A protein surface that mixes aliphatic side chains with exposed backbone poses a double problem: a binder must cover the nonpolar patches closely and also replace the water that it strips from the polar groups. The site in this case, on a PilZ domain-containing protein from Reinekea, presented such a mixture across several strands and loops. The binder was a nanobody of 124 residues.

Target sequence: MDDDQRQHPRTPIKMIVQMTLDQGQGLRVETRDISNGGIGIHRPTTPVTDWCVGMKVQAKIVGLPIEGPELTLSVVNISAARIGLKIL

Starting nanobody: QVQLQESGGGLVQAGGSLRLSCTVSGRIYSNGILGWFRQAAGKGREFVAAMSWSDGNTYHTDSVKGRFTISKDSAKNTMYLQMNSLKPEDTAVYYCAHGVILDARKGLFLYLNWGQGTQVTVSS

A model of the two together, with the target as the first chain:
Amino acid sequence: MDDDQRQHPRTPIKMIVQMTLDQGQGLRVETRDISNGGIGIHRPTTPVTDWCVGMKVQAKIVGLPIEGPELTLSVVNISAARIGLKIL
Amino acid sequence: QVQLQESGGGLVQAGGSLRLSCTVSGRIYSNGILGWFRQAAGKGREFVAAMSWSDGNTYHTDSVKGRFTISKDSAKNTMYLQMNSLKPEDTAVYYCAHGVILDARKGLFLYLNWGQGTQVTVSS
């Protein structure tokens, strides 16, 4: 049976995201791309946490003319340069 | 970098029709969303309608469903709001906005750029 799941196109876009980790630690990261249901961030160079698939974070895109939504994100992809996040 | 210009506002009698235009200068993202919002005097800005730019899916708030129709002319980078059967409660400044779809299934959109607004006044 063919899987009809399709990759949602990734739009390169740079925005600042304020993240809150499970233990309350704050982290600001920069988006690399946005897709329908997903956010890619540049992997932080400062090791605030050990990233793992399935990890959940709270997030808000900041610096907007009108306040963005509160998001819960789950890590779905980890590479040397990029962390892929799914919007829950 | 993206700029939005609304036009087509004005004074109209209840039951009348008006078409608003929003012209976008700059590139509309392939996963972009264009939306209409309105703000009545002394009230907050409220969502009216939106269109996913690439697939043409539309979204409307309940109070305008069946009366307002959103459409586009891709060659002109222009979105329209056709407003029929207008009521005095539709009186507001109407704004267009451009952004990206965060999650279409959840109705989560992120609006990045806003126009200056156009006044619509519906008289009794």

All structures and effects on binding were computed, and none was tested by experiment. Residues are numbered sequentially along each chain, without an antibody numbering scheme. Every variant was made from, and compared with, the best design up to that point, called the reference.

## Variant 1: positions 30 and 103

The substitutions were S to R at position 30, in CDR1, and D to S at position 103, in CDR3. S30 had grazed the target's T11, and D103 had rested against its G37. The predicted affinity of the pair exceeded that of the starting design, and this variant became the reference. R30 lay against the target's P9, while S103 only brushed its N36 and G37. The added proline contact may have helped, as may the removal of a partly covered carboxylate.

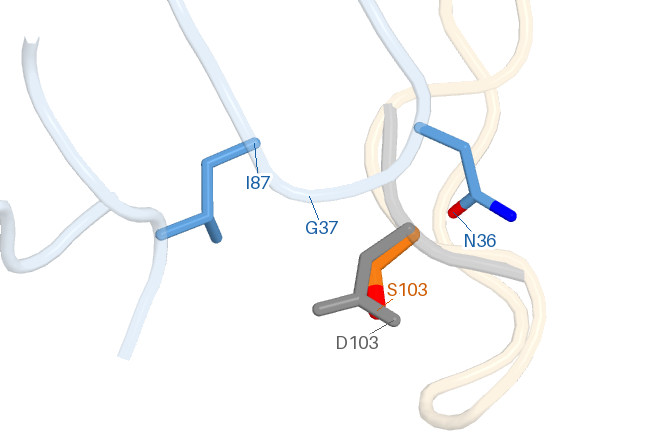
D to S at position 103 beside the target's N36, G37 and I87, with the old side chain gray, the new one orange and target residues blue. Each close-up shows one of several predicted models, with close polar atoms joined by dashes; the description keeps to bonds found in a majority of the models.

## Variant 2: positions 110 and 111

Two CDR3 substitutions were combined, L to F at position 110 and Y to F at position 111. L110 had sat among the target's M15, I61 and L64, whereas Y111 had no stable partner. Relative to the reference, the predicted interaction became much weaker. F110 kept the leucine's partners and reached the target's E67 and G68, while F111 stayed unengaged. The binder's framework residue W114 lost the target's P65, suggesting that the ring disturbed the fit along this loop.

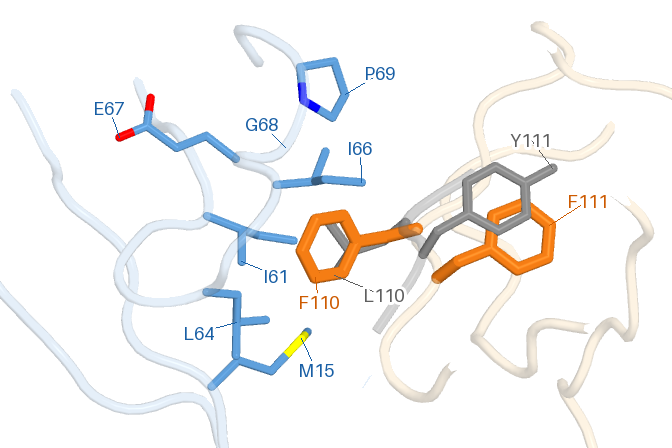
L to F at position 110 and Y to F at position 111, near the target's M15, I61, L64 and I66 to P69.

## Variant 3: positions 110 and 112

L to F at position 110 was paired with L to I at position 112. L110 had occupied its nonpolar patch, and L112, also in CDR3, had skimmed the target's I13, M15, L64 and P65. By the model's reckoning, this variant was a weaker binder than the reference. F110 added the target's G68 to its partners, and I112 settled against M15. The loss was smaller than in variant 2, so the isoleucine may have partly offset the ring.

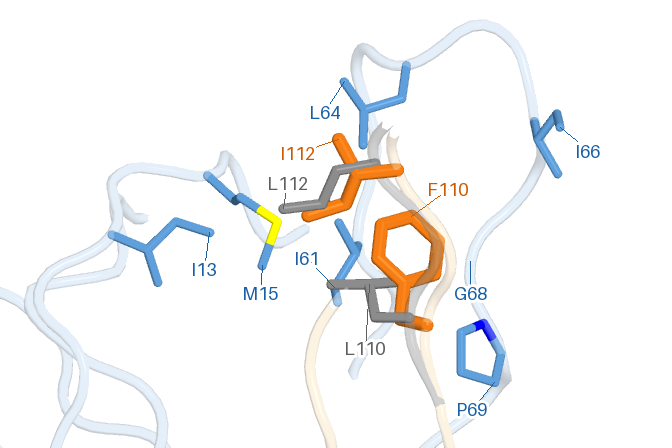
L to F at position 110 and L to I at position 112, with the target's I13, M15, I61 and L64.

## Variant 4: positions 102 and 112

This variant carried L to I at position 102 and L to F at position 112. L102, in CDR3, had nestled against the target's I34, P69, L71 and I87, and its backbone had hydrogen-bonded to that of G37. L112 had made only light contacts. The result was far worse predicted binding. I102 kept the hydrogen bond but lost the target's P69, and F112 met its I13 and M15. The binder's F37 gained the target's I66, while R30 left P9. Either the altered branching or the added bulk could have shifted the fit.

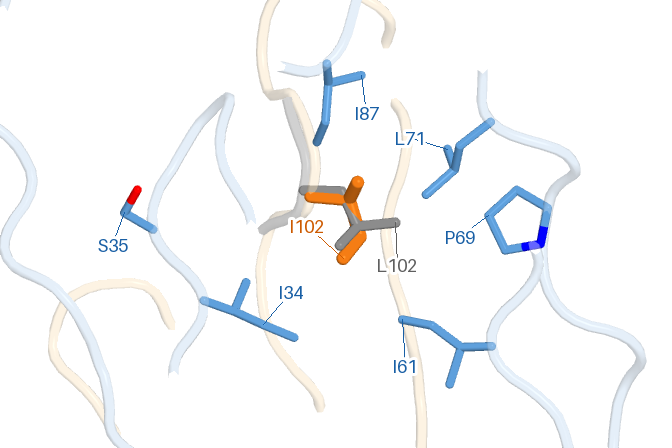
L to I at position 102 among the target's I34, I61, P69, L71 and I87.

## Variant 5: positions 31 and 106

The substitutions were N to W at position 31, in CDR1, and K to W at position 106, in CDR3. N31 had hydrogen-bonded to the target's T11 and the backbone of I34. K106 had lain along the target's L88 and bonded to its backbone. One would expect this variant to bind far more weakly than the reference. No reliable bound arrangement emerged, so new contacts could not be assigned. Bulky indoles were probably poor replacements for these polar groups.

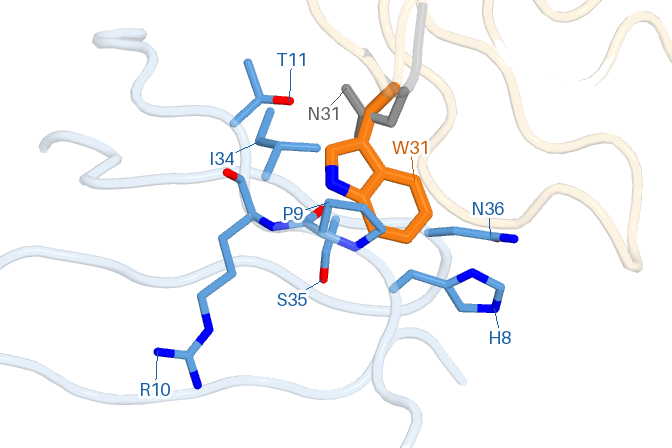
N to W at position 31, overlaid on the reference pose near the target's T11, I34, S35 and N36.

## Variant 6: position 110

L to F at position 110 was made alone, replacing the leucine that touched the target's M15, I61 and L64. The predicted affinity trailed that of the reference by a wide margin. As in variant 2, the ring extended to the target's E67 and G68, and the binder's W114 lost P65. The phenylalanine was thus sufficient for a large loss despite its extra contacts, probably because a rigid, flat ring fitted this patch poorly.

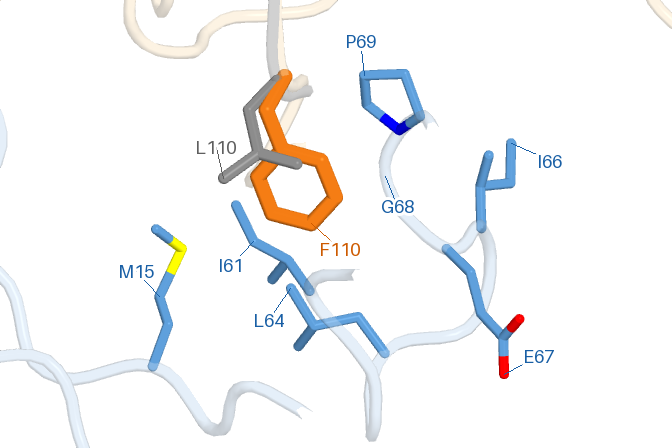
L to F at position 110 against the target's M15, I61, L64, E67 and G68.

## Variant 7: positions 31 and 101

N to L at position 31 accompanied I to S at position 101. N31 had bonded to the target's T11 and I34, and I101, in CDR3, had lightly met its I34, S35 and N36. Relative to the reference, the modeled interaction was much weaker. L31 leaned on the target's I34 and S35, S101 found no lasting partner, and the binder's L102 lost P69. Leucine resembles asparagine in size but has no side-chain donor or acceptor, a plausible cause, although the loss of the isoleucine may also have mattered.

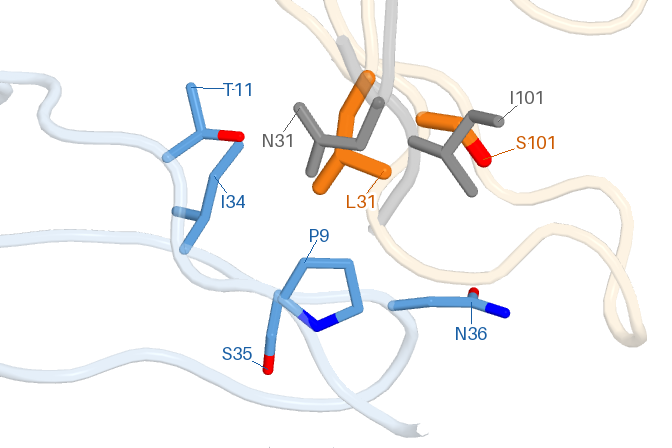
N to L at position 31 and I to S at position 101, beside the target's T11, I34, S35 and N36.

## Variant 8: positions 29 and 103

The substitutions were Y to N at position 29 and S to N at position 103. Y29, in CDR1, had covered the target's T11 and I13, while S103 had brushed its N36 and G37. The model judged this variant a weaker binder than the reference. N29 retained only the target's T11, and N103 remained loosely engaged, now also near I87. Uncovering the nonpolar I13 was a likely cost, though the substitutions were not separated.

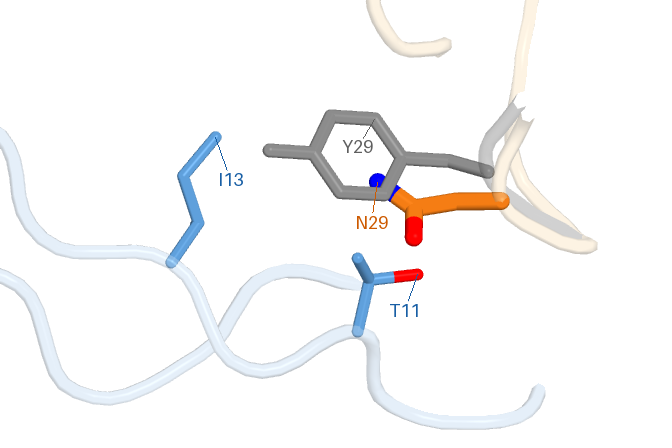
Y to N at position 29 next to the target's T11 and I13.

## Variant 9: position 110

L to I at position 110 changed the branching of the side chain that met the target's M15, I61 and L64. Predicted binding came out about the same, and the reference was kept. I110 exchanged the target's M15 for P69, and the binder's L102 gained I61. The patch apparently accepted either aliphatic isomer, in contrast to the aromatic ring.

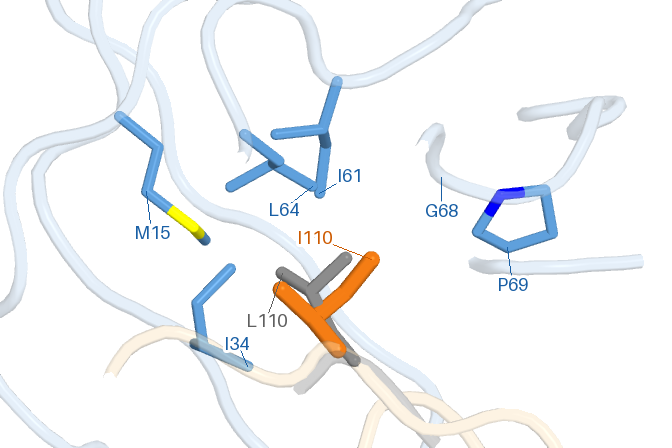
L to I at position 110 among the target's M15, I61, L64 and P69.

## Variant 10: position 103

S to Q at position 103 lengthened a residue that had only grazed the target's N36 and G37. One would expect this variant to bind about as tightly as the reference, which was retained. Q103 lay against the target's G37 and I87 and hydrogen-bonded to the I87 backbone. That bond may have merely repaid the cost of desolvating and ordering a flexible amide.

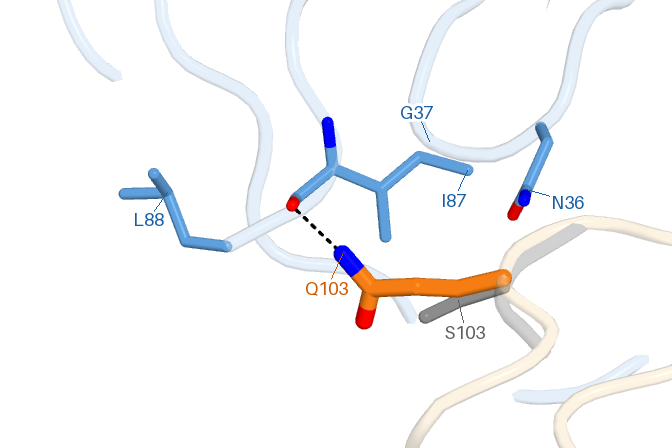
S to Q at position 103 near the target's N36, G37, I87 and L88.

## Variant 11: positions 104 and 110

A to P at position 104 was combined with L to N at position 110. The backbone of A104, in CDR3, had hydrogen-bonded to the target's N36, and L110 had covered its M15, I61 and L64. The predicted affinity fell far below that of the reference, and the complex could not be modeled with confidence. Proline restricts the backbone and lacks an amide hydrogen, while asparagine would bring a polar group into a nonpolar patch. Either could have been responsible.

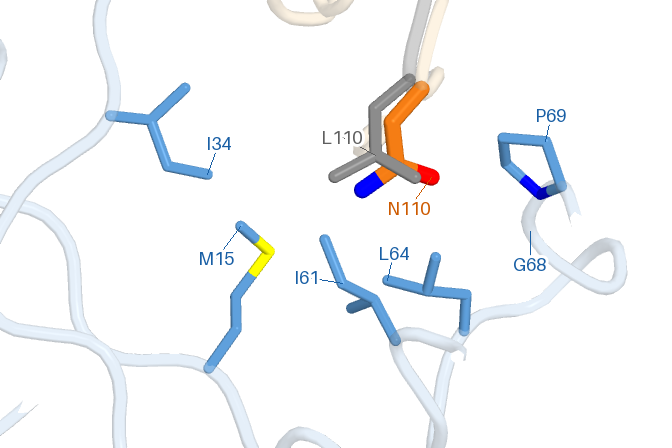
L to N at position 110, overlaid on the reference pose beside the target's M15, I61 and L64.

## Variant 12: positions 30 and 106

The substitutions were R to L at position 30 and K to V at position 106. R30 had touched the target's P9, and K106 had both contacted L88 and bonded to its backbone. Relative to the reference, the computed interaction was weaker. L30 preserved the proline contact, but V106 no longer engaged the target. Valine presumably lacked the reach and the donor group of lysine, although removing the arginine could also have contributed.

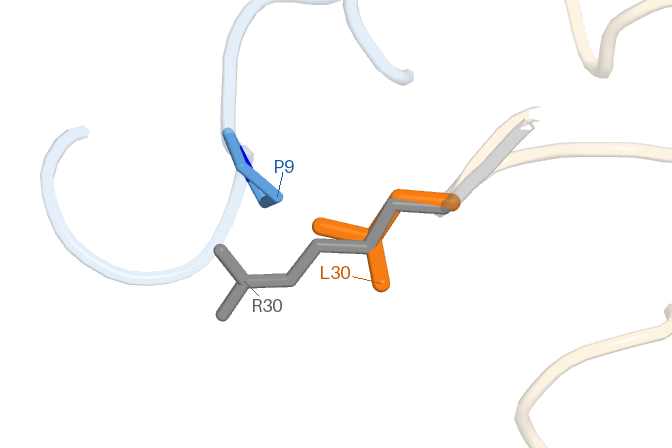
R to L at position 30 beside the target's P9.

## Variant 13: position 100

V to L at position 100 enlarged a CDR3 side chain that had contacted only the target's I34. By the model's reckoning, this variant was a stronger binder, and it became the reference. L100 spanned the target's T11, I13 and I34, while the binder's Y29 gave up I13. The extra carbon probably let leucine fill nonpolar space that valine had left open.

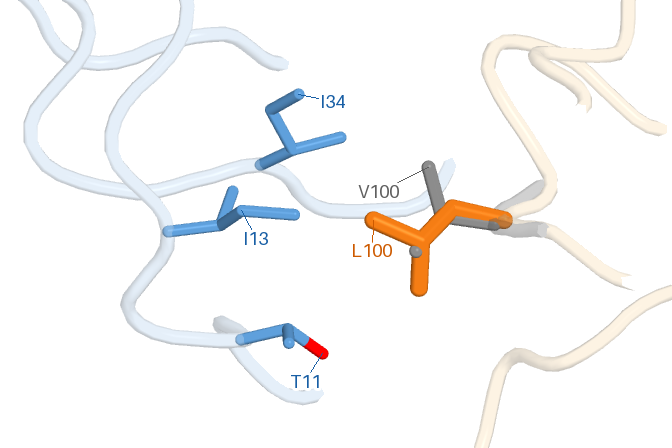
V to L at position 100 against the target's T11, I13 and I34.

## Variant 14: position 104

A to S at position 104 added a hydroxyl where the binder's backbone had bonded to the target's N36. The change left predicted binding about the same, and the reference stood. S104 kept the backbone bond and added a side-chain bond to the same asparagine, but the binder's N31 lost its bond to the target's T11. The gain and the loss may have canceled.

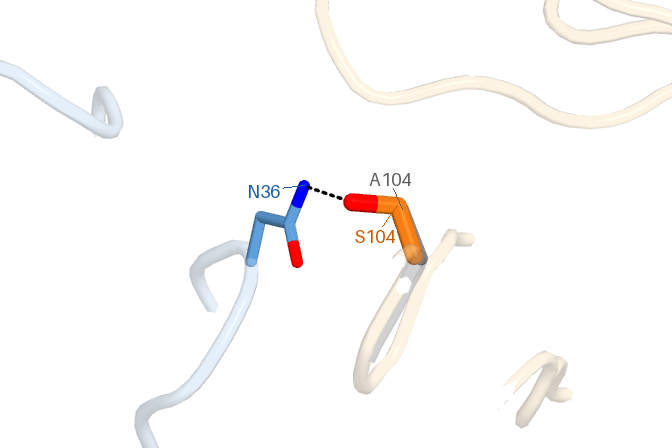
A to S at position 104 beside the target's N36.

## Variant 15: positions 100 and 101

This variant combined L to Y at position 100 with I to Y at position 101. L100 had covered the target's T11, I13 and I34, and I101 had rested on its N36. One would expect far weaker binding than with the reference. Both tyrosines kept their predecessors' partners, and the binder's Y29 and L112 gained the target's P12 and L64, respectively. The contacts did not explain the loss, though crowding by the rings was possible.

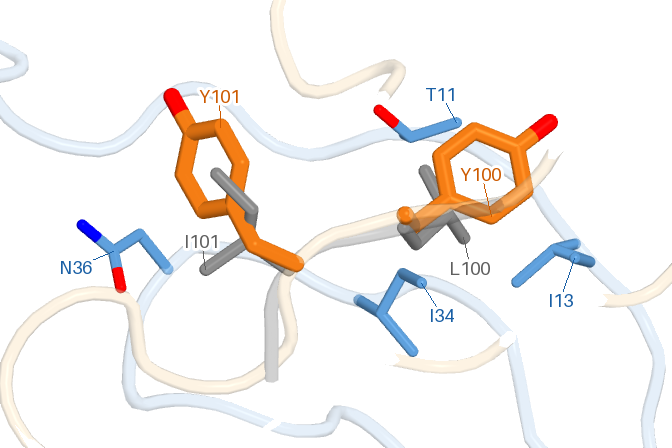
L to Y at position 100 and I to Y at position 101, with the target's T11, I13, I34 and N36.

## Variant 16: position 108

L to I at position 108 altered a CDR3 residue that lay against the target's P69. The predicted affinity roughly equaled that of the reference, which was kept. I108 held the same contact, although the binder's L102 lost the target's P69 and its R45 lost I66. Branching seemed to matter little at this position.

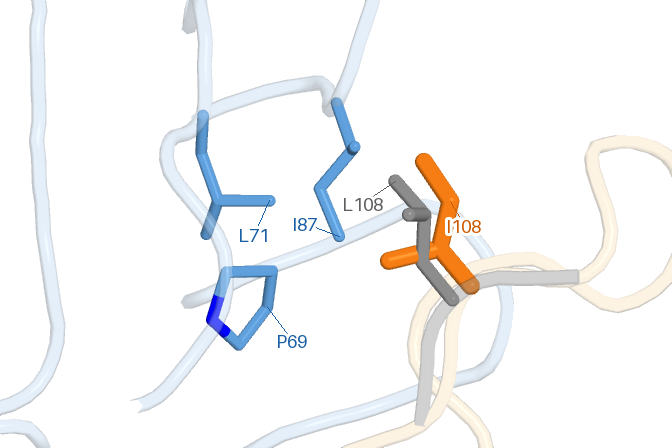
L to I at position 108 near the target's P69, L71 and I87.

## Variant 17: position 104

A to R at position 104 placed a long, charged side chain where alanine's backbone had bonded to the target's N36. Relative to the reference, the predicted interaction was weaker. R104 kept that bond and lay against the asparagine. The binder's Y29 regained the target's I13, but I101 lost N36 and R30 lost P9. Since serine had been tolerated, the arginine's bulk may have displaced neighboring residues.

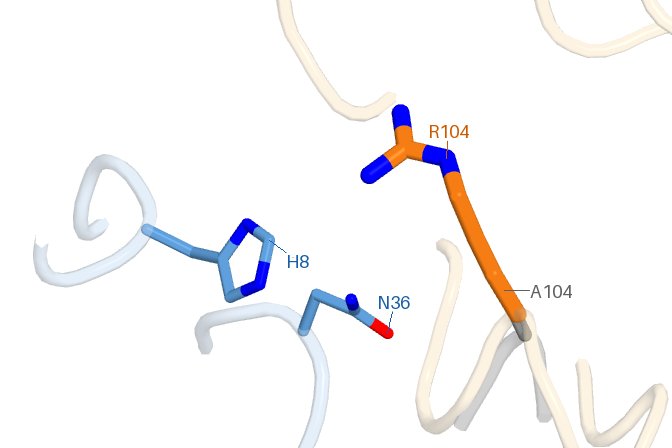
A to R at position 104 beside the target's H8 and N36.

## Variant 18: positions 103 and 112

S to Q at position 103 was joined by L to I at position 112. In the reference, S103 had brushed the target's N36, G37 and I87, and L112 had rested on its M15. The model judged this variant a stronger binder, and it became the reference. Q103 bonded to the backbone of the target's I87, while I112 only skimmed I13 and L64. The binder's Y29 regained the target's I13, and its framework F37 met I66. Glutamine alone had been neutral on an earlier reference, so the gain may have come from the isoleucine or from the combination.

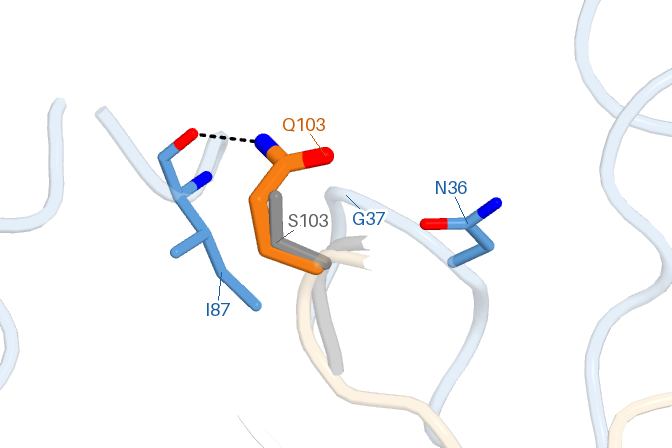
S to Q at position 103 with the target's N36, G37 and I87.

## The resulting design

Variant 18 was the best design overall, with a confidently modeled interface and far stronger predicted binding than the start. It carried S to R at position 30, V to L at position 100, D to Q at position 103 and L to I at position 112.

Final nanobody: QVQLQESGGGLVQAGGSLRLSCTVSGRIYRNGILGWFRQAAGKGREFVAAMSWSDGNTYHTDSVKGRFTISKDSAKNTMYLQMNSLKPEDTAVYYCAHGLILQARKGLFLYINWGQGTQVTVSS

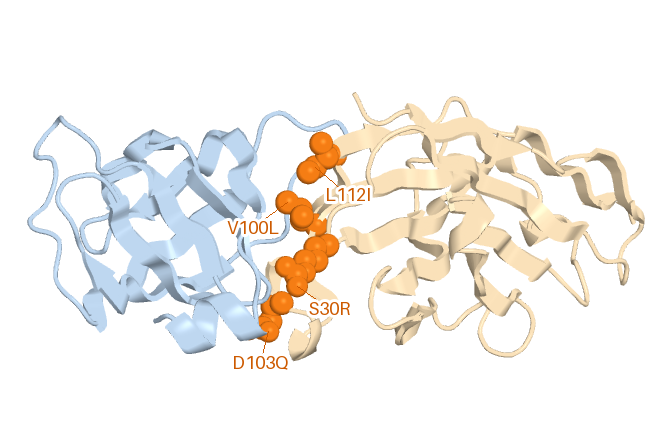
The final complex, with the target pale blue, the binder pale orange and the side chains that differ from the start shown as orange spheres.

## What the target asked of a binder

The predictions favored medium-sized aliphatic side chains on the nonpolar patches. Leucine at position 100 covered the target's T11, I13 and I34, leucine at 102 met its P69 and L71, and either leucine or isoleucine served at 110 against I61 and L64 and at 108 against P69. The binder's Y29, F37 and W114 supplied aromatic contacts around them.

The polar groups were best served by N31 bonding to the target's T11, by K106 reaching the backbone of its L88, and by the binder's backbone at 102 and 104 bonding to its G37 and N36. Position 104 suited a small residue. Arginine at 30, glutamine at 103 and isoleucine at 112 were favored, but only in combinations.

The clearest things to avoid were phenylalanine at 110 and arginine at 104. Paired substitutions also cautioned against rings at 100, 101 and 112, proline at 104, asparagine at 29 or 110, isoleucine at 102, and the loss of the polar side chains at 31 and 106. Additional contacts did not by themselves improve predicted binding, which appeared to depend more on a close fit that left the neighboring interactions in place.